# Fitting a minibinder to a ProQ/FINO family protein

A tyrosine stood near the middle of the modelled site on this target, a ProQ/FINO family protein from Morganellaceae. Around it lay hydrophobic helical surface, bordered by many lysines and arginines. All structures and binding outcomes described here came from computation, and none was measured.

Target sequence: MSSAKETRRKEAKALLEGFWGKAFNFKDPKPLKVGIDEDLVKSAEAQGLPFDEVVIKRALGAYLYTLRYTYALAREKHRYDLQGQIAGDVTEEERLAAKASIKQYHDRLEEKMLNRAIEAENQAKAKARKIAREKAVNGNKLSG

Starting binder: DDDDFLRIKDPEFRRWKMWTLLTGKPPPGAASSSAAGLSPKEAALYAEVDEIVEEFLEDDEDD

This is the structural model for those sequences.
């Protein structure tokens, strides 16, 4: 029931990599040419594929919103067209925005890891106190 | 590979990425009305971008 979004992501991957594999690789994405949505629509029409502008924009969302694509924006100089050729640049504004989003992500991940470590320590302390109380009770029985 | 879909939950940057990819322009500033200074075509596109962001927005946190 919660898998509808997962299914849409898998379908987007199959669509983009399957028909435009020179431009789309979810494991190693590159920044995309500005206006590539229009190129995709024209390419789909030329191939007789049933993908309109709406389908294509939603598939692009699945790609753009990945962690790896955001890293690509932060690191790469160029944008690439459907043939895998250089077709524009990543602006400094885009690169800085990508870096800021990645920093926010890492800060949240670090906070989660810290909170998990604190919770694990608290559980270990509670267990140790329980064991110590049990030993104290048994020691009182022996001394008593 | 399941990590192909690792994501950053940043709806404002998701909107920014899609808008910039589709238009080549920075999105409207946060201090102005979202539709201020946009043509009717651009305003419709901005709304469509918001719908796409909402379609992929999860309750789950970042991976």
């Amino acid at each position: 029931m919660s898998s509808a979004k997962e299914t849409r992501r898998k379908e987007a991957k199959a669509l983009l990599e399957g028909f435009w594999g020179k431009a789309f690789n979810f494991k190693d994405p590159k920044p995309l040419k500005v206006g590539i949505d229009e190129d995709l629509v024209k390419s789909a029409e030329a191939q007789g594929l049933p993908f309109d502008e709406v389908v294509i924009k939603r598939a692009l969302g699945a790609y753009l919103y990945t962690l790896r694509y955001t890293y690509a924006l932060a690191r790469e100089k160029h944008r690439y067209d459907l043939q895998g050729q250089i077709a524009g640049d990543v602006t400094e504004e885009e690169r800085l925005a990508a870096k800021a989003s990645i920093k926010q992500y890492h800060d949240r991940l670090e906070e989660k890891m810290l909170n998990r470590a604190i919770e694990a320590e608290n559980q270990a302390k509670a267990k140790a106190r329980k064991i110590a109380r049990e030993k104290a009770v048994n020691g009182n029985k022996l001394s008593g | 590979d399941d990590d192909d879909f690792l994501r950053i939950k940043d709806p404002e940057f998701r909107r920014w990425k899609m808008w910039t990819l589709l238009t080549g322009k920075p999105p409207p500033g946060a201090a102005s009305s979202s539709a201020a200074g946009l043509s009717p075509k651009e305003a419709a596109l901005y709304a469509e971008v918001d719908e796409i962001v909402e379609e992929f927005l999860e309750d789950d946190e970042d991976d």

The 63-residue binder met that tyrosine, target Y65, with R14 from its first helix and F56 from its second, while its N-terminal loop ran alongside. Each variant carried two binder mutations and was compared with the running best, initially the starting design.

## The N-terminal loop and the first helix

With I8V and D10N, the binder was predicted to bind about equally well. The smaller valine kept target L67 and T70, lost I102 and Y105, and gained a backbone hydrogen bond with Y65. Binder N10 hydrogen-bonded to target Q104 instead of S101. Gains and losses may have cancelled, and the starting design was kept.

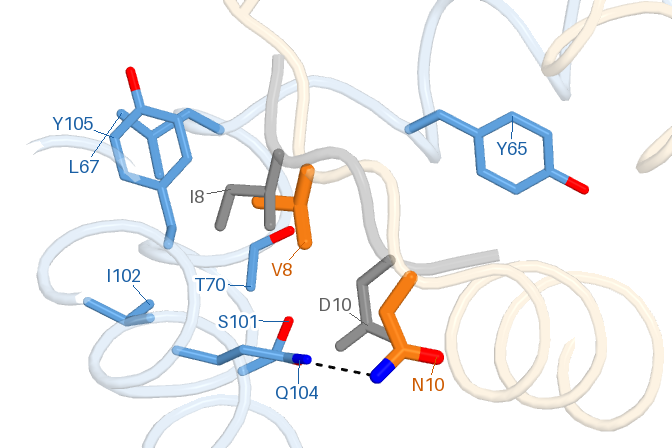
I8V and D10N near target Y65, L67, S101 and Q104, with old side chains gray, new ones orange and target residues blue. These views use one predicted model apiece and draw its polar contacts as dashes; the text goes by what most predictions agree on, which may be fewer bonds.

I8M and F13T, compared with the running best, were predicted to reduce affinity sharply. Binder F13 had covered target T70, L73, A97, A98 and S101, with I8 beside it. Threonine was probably too small to replace that ring, but the variant could not be placed reliably, and methionine may have contributed.

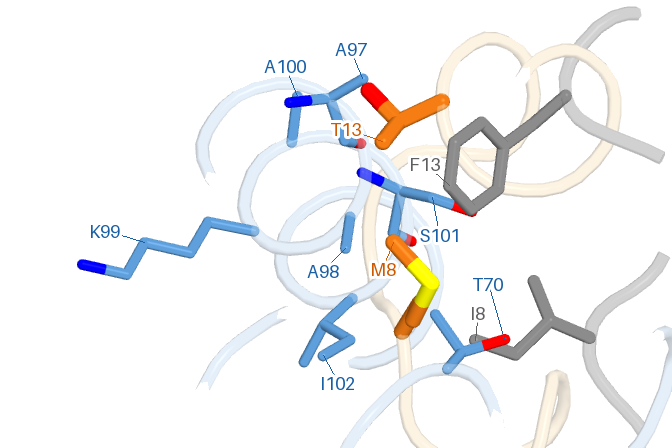
I8M and F13T laid onto the earlier pose, near target T70, A97, A98 and S101.

The binder carrying D1M and M18F showed a large loss of predicted affinity. Position 1 had only grazed target K27. At position 18, phenylalanine traded target L60 for K57 and Y65 while keeping L64. Binder F13, R14 and L22 each lost a contact, suggesting that the rigid ring disturbed its neighbors.

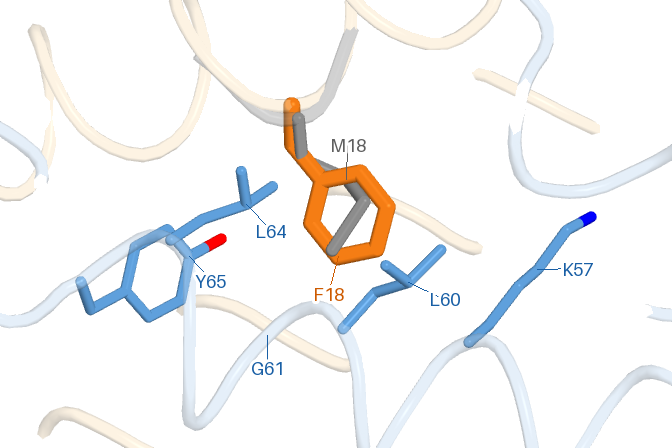
M18F among target K57, L60, L64 and Y65.

When F5I and L57Q were made, the binder was expected to bind far worse. F5 had rested against target R9, K10, K13 and F26, surroundings that suit an aromatic ring. Binder L57 had no lasting target contact, though it may have supported the fold. No dependable complex emerged to separate these possibilities.

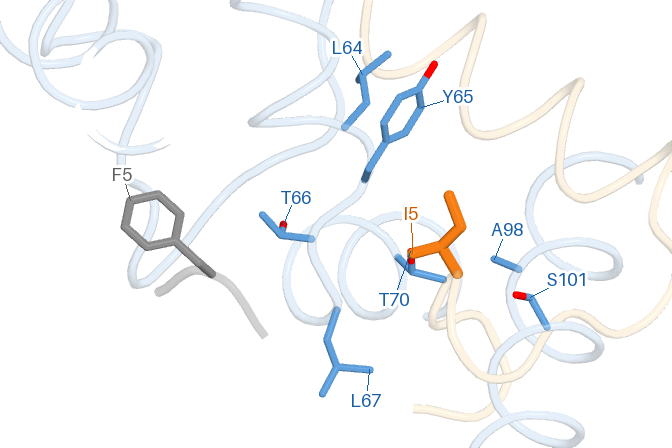
F5I laid onto the earlier pose, with target Y65, T66 and L67.

F13M and D62Y were predicted to weaken binding greatly. The first replaced a flat ring with a flexible chain. The second removed an acid that had formed a salt bridge with target R108 and touched Y105. Either loss was a plausible cause, as the variant's placement was uncertain.

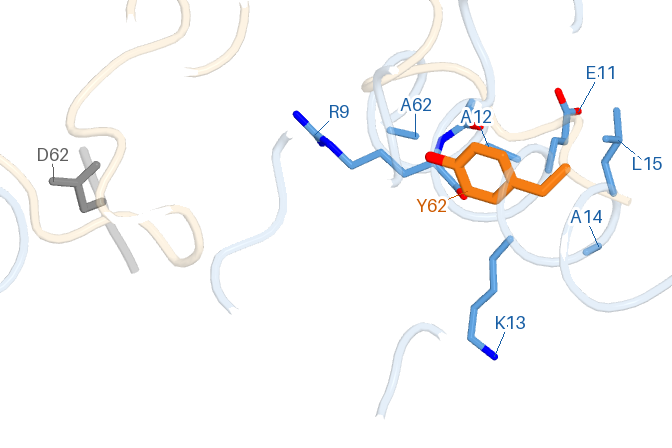
D62Y laid onto the earlier pose, near target R8, R9 and A12.

Relative to the running best, the binder with R7G and L45F showed a steep fall in computed affinity and no trustworthy pose. R7 had lain against the like-charged target R9, and L45 had only brushed target K57. These contacts explained little, although glycine can loosen a loop and phenylalanine can crowd a fold.

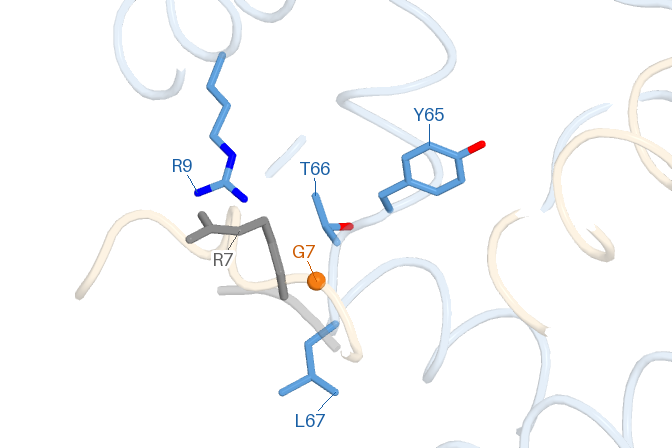
R7G beside target R9, Y65, T66 and L67.

Once F13M and K17W were introduced, the binder was predicted to bind much worse. Besides losing the F13 ring, it lost a lysine that had hydrogen-bonded to target T70 and the backbone of L64. Bulky tryptophan was unlikely to reproduce those bonds, and no convincing arrangement was found.

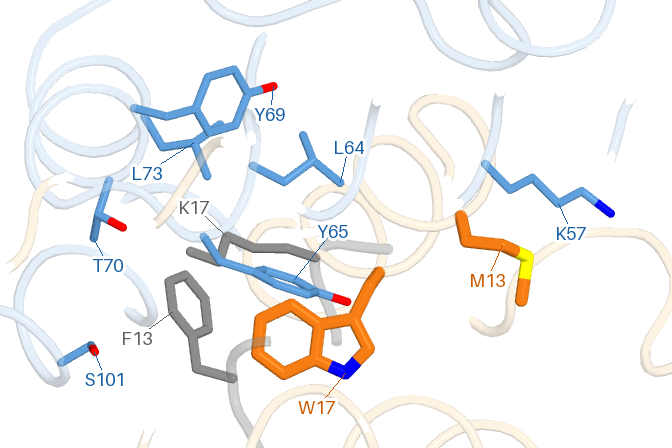
K17W and F13M laid onto the earlier pose, near target L64, T70, L73 and S101.

K17P and L21Q were predicted to reduce affinity. Proline, which tends to disrupt helices, touched target Y65 but lacked the lysine's hydrogen bonds. Glutamine gave up leucine's contacts with target L32 and I36, bonding instead to Y69, R79 and the K33 backbone. The binder shifted, and the new polar contacts apparently did not repay the losses. None of the mutations so far was carried forward.

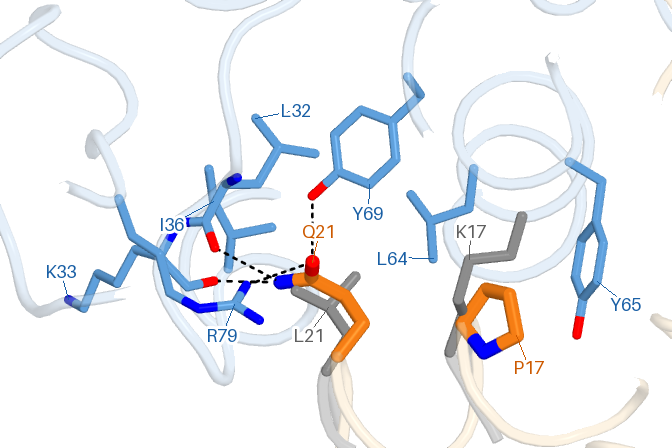
L21Q and K17P among target L32, I36, L64, Y65 and R79.

## The edges of the interface

The binder carrying E54D and D63S showed a large drop in predicted affinity and could not be docked with confidence. E54 had made no stable target contact, and D63 had only skimmed target Y105 and L109. The contacts offered no clear explanation, though aspartate suits helices less well than glutamate.

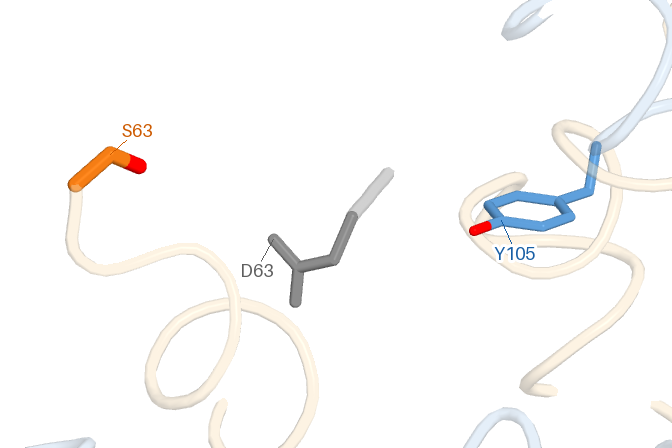
D63S laid onto the earlier pose, beside target Y105.

With G24Q and D63R, the binder was expected to bind far worse. G24, at the fringe near target V34, may have allowed a turn that other residues adopt less easily. D63R reversed a charge facing a basic target. Both explanations remained tentative without a reliable pose.

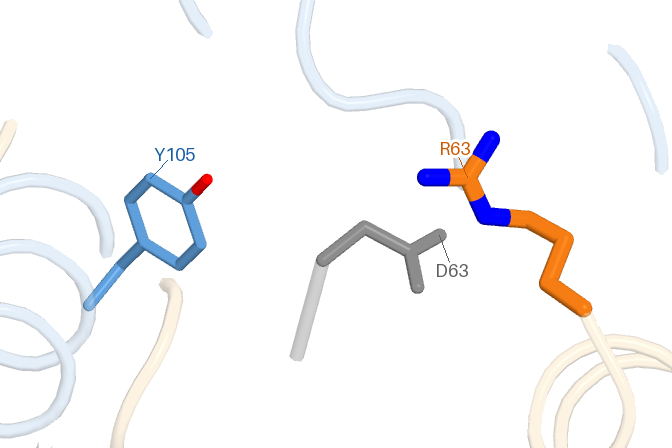
D63R laid onto the earlier pose, beside target Y105.

D4T and W16F, compared with the running best, were predicted to enhance affinity. Threonine stayed against target F26 but surrendered salt bridges to K13, K27 and R68. Phenylalanine kept target E93 and E94 and added A97. Elsewhere, binder I8 gained a backbone hydrogen bond with target Y65 and binder F56 reached target R8, while binder D10 lost its bond to S101. Better seating may have outweighed the lost bridges, though neither mutation was tested alone. This variant became the running best.

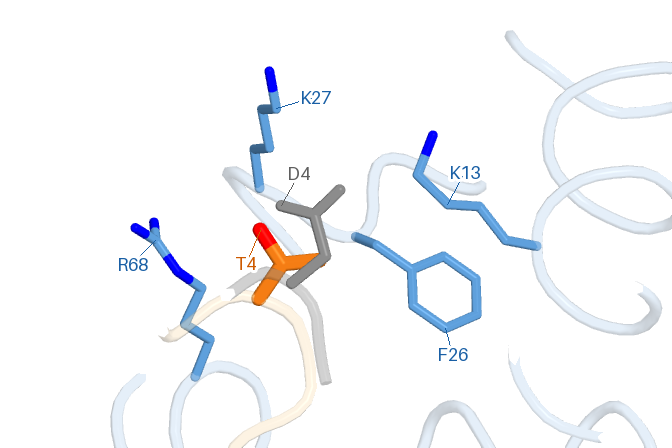
D4T beside target K13, F26, K27 and R68.

Against this new running best, the binder carrying F5E and F16Y showed a loss of predicted affinity. Glutamate made no lasting contact where the ring had met target R9, K13 and F26, so opposite charge seemed a poor substitute for packing. Tyrosine retained only target E94. Binder T4 also left target F26, and binder I8 lost its backbone bond. Both phenylalanines were kept.

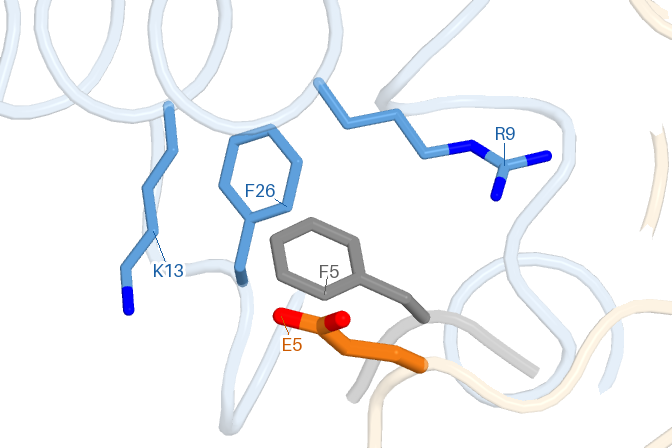
F5E near target R9, K13 and F26.

## The second helix and the terminal loops

When L45M and E55D were made, the binder was predicted to bind much worse. E55 had formed a salt bridge with target R58, which the shorter aspartate might have struggled to reach. However, peripheral L45 had now changed in two poorly placed variants, so a role in the binder's fold was also possible.

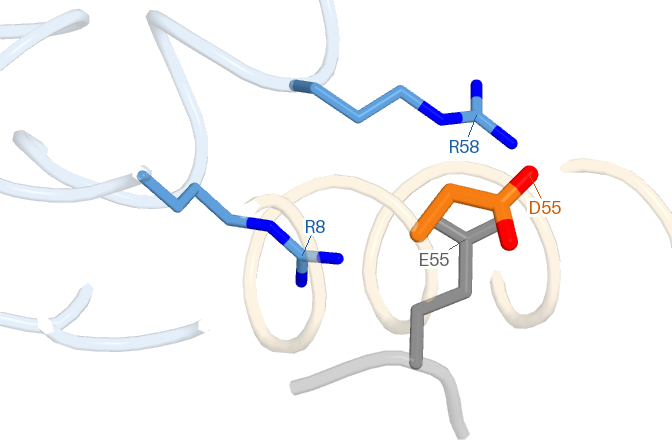
E55D laid onto the earlier pose, near target R8 and R58.

I8S and D63W were predicted to reduce affinity severely, leaving no credible pose. In the running best, I8 lay against target L67, T70, S101 and Y105, and D63 formed a salt bridge with target K112. Serine offered little hydrophobic surface and tryptophan no charge, so either could have been responsible.

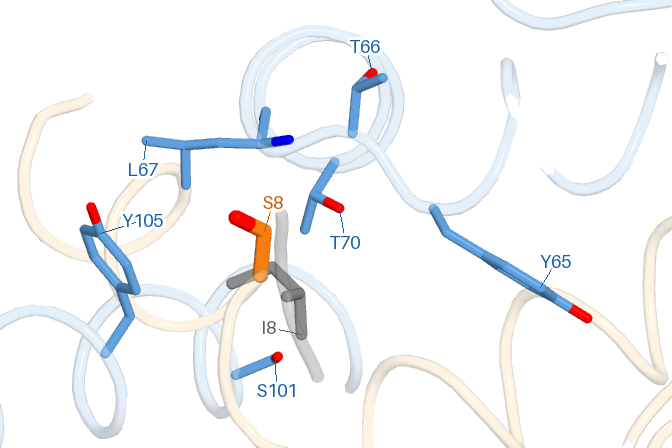
I8S laid onto the earlier pose, among target Y65, L67, T70 and Y105.

The binder carrying R7K and F56Y showed a large loss of computed affinity. Lysine preserved the positive charge that had sat beside target R9. F56 had nestled among target R8, R58, G61, A62 and Y65, where an added hydroxyl might have lacked room. The variant's placement was too uncertain to confirm this.

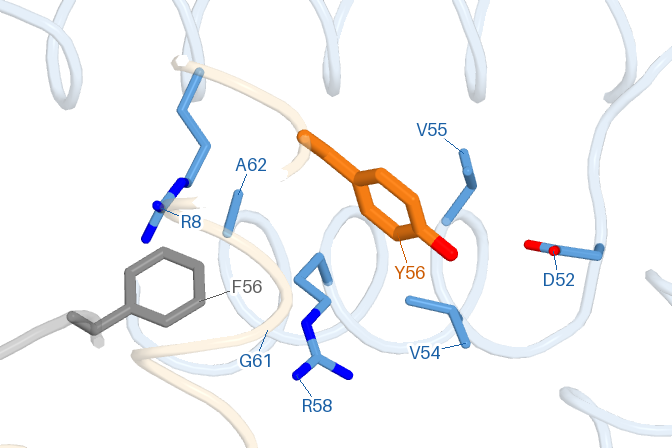
F56Y laid onto the earlier pose, near target R8, R58, G61 and A62.

With F13Q and F56Y, the binder was again expected to bind far worse, with no dependable pose. Glutamine put a polar amide where F13 had covered target A97 and A98. Every replacement of F13 or F56 had accompanied a large predicted loss, implicating both rings without isolating either. The running best still differed from the start only by D4T and W16F.

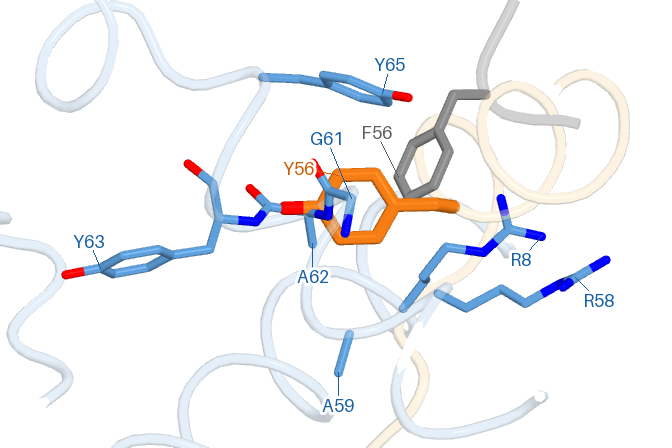
F56Y laid onto the earlier pose, among target R58, G61, A62 and Y65.

## The surface around target Y65

R7S and D59W were predicted to roughly preserve affinity. Serine removed the like-charge encounter with target R9 but made only glancing contacts. Tryptophan replaced a salt bridge to target R8 with packing and kept the backbone bond to K5. Binder I8 lost its backbone bond while D10 regained target S101. The exchanges seemed to balance, and neither mutation was retained.

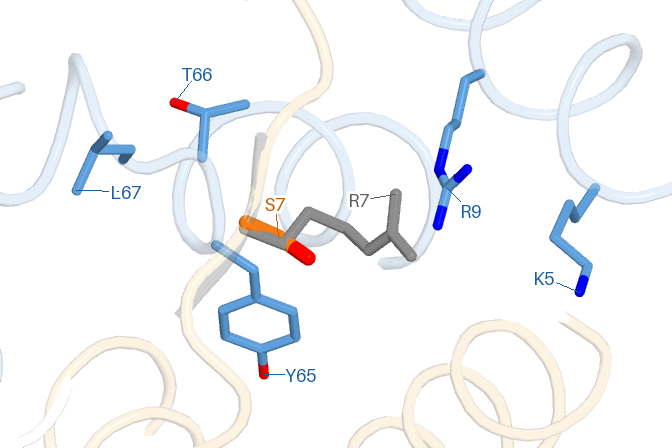
R7S near target K5, R9, Y65 and T66.

In comparison to the running best, the binder carrying F16M and L21M showed a steep decline in predicted affinity. F16 had lain over target E93, E94 and A97, and L21 against target L32, I36 and L64. Methionine kept both positions hydrophobic, so shape or rigidity may have mattered, but no reliable complex was obtained.

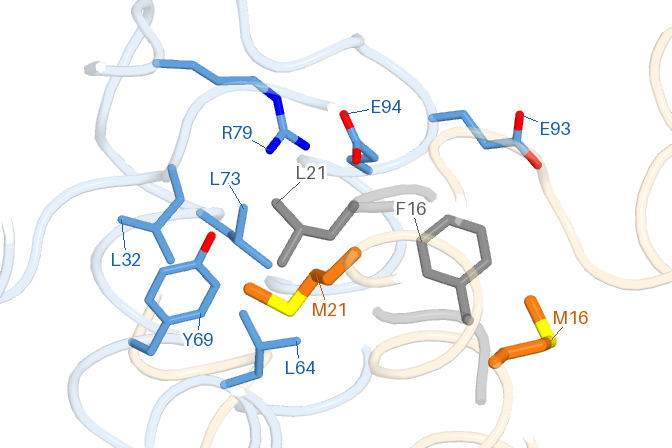
L21M and F16M laid onto the earlier pose, near target L32, L64, E93 and E94.

When L6E and R7L were made, the binder was predicted to bind better. Glutamate kept the backbone bond and packing with target L67, and added contact and a hydrogen bond with Y105. Leucine lay against target K5 and T66, ending the like-charge pairing with R9, although binder K9 now approached target K5. The new bond and uncharged packing plausibly both helped, but their shares were unresolved. This variant became the running best.

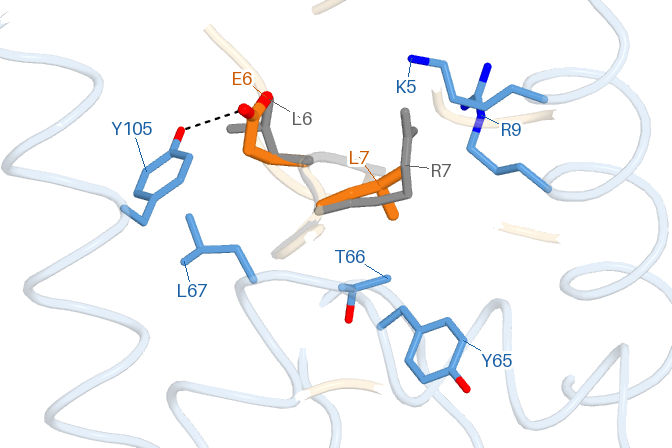
R7L and L6E among target K5, R9, T66, L67 and Y105.

## What the target wants from a binder

The best design overall carried D4T, L6E, R7L and W16F. It had a confidently modelled interface and was predicted to bind far better than the start.

Final binder: DDDTFELIKDPEFRRFKMWTLLTGKPPPGAASSSAAGLSPKEAALYAEVDEIVEEFLEDDEDD

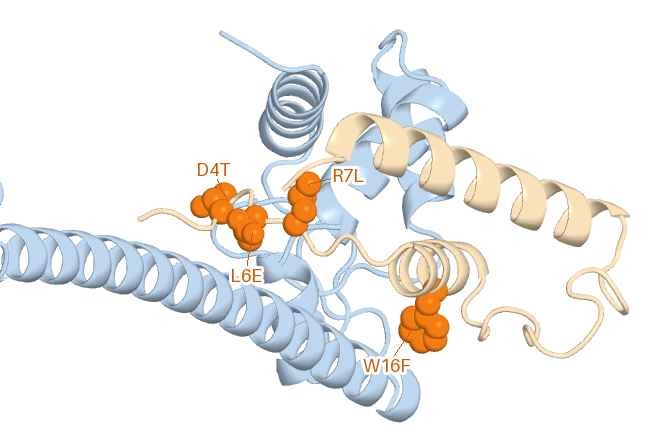
The whole final complex, with the target pale blue, the binder pale orange and side chains that differ from the start as orange spheres.

Because mutations came in pairs, each preference was an inference. The predictions favored phenylalanine at four binder positions: 5 against target R9, K13 and F26; 13 over T70, A97 and A98; 16 beside E93 and E94; and 56 against G61, A62 and Y65. In the first helix, they also favored K17 for its hydrogen bonds, flexible M18 against target L64, and L21 against target L32 and I36.

In the binder's loop, the predictions favored backbone pairing with target Y65 and L67, supported by isoleucine or valine at position 8. Threonine suited position 4, glutamate at 6 reached target Y105, and leucine at 7 supplied packing without a positive charge. Acids at binder positions 48, 55 and 63 met target K57, R58 and K112, although the salt bridges from positions 4 and 59 appeared dispensable.

The predictions argued against replacing the four rings, even with tyrosine or methionine, against proline in the first helix, and against trading hydrophobic contact for polar groups. They also discouraged treating lightly contacting positions such as binder L45 and D63 as free to change.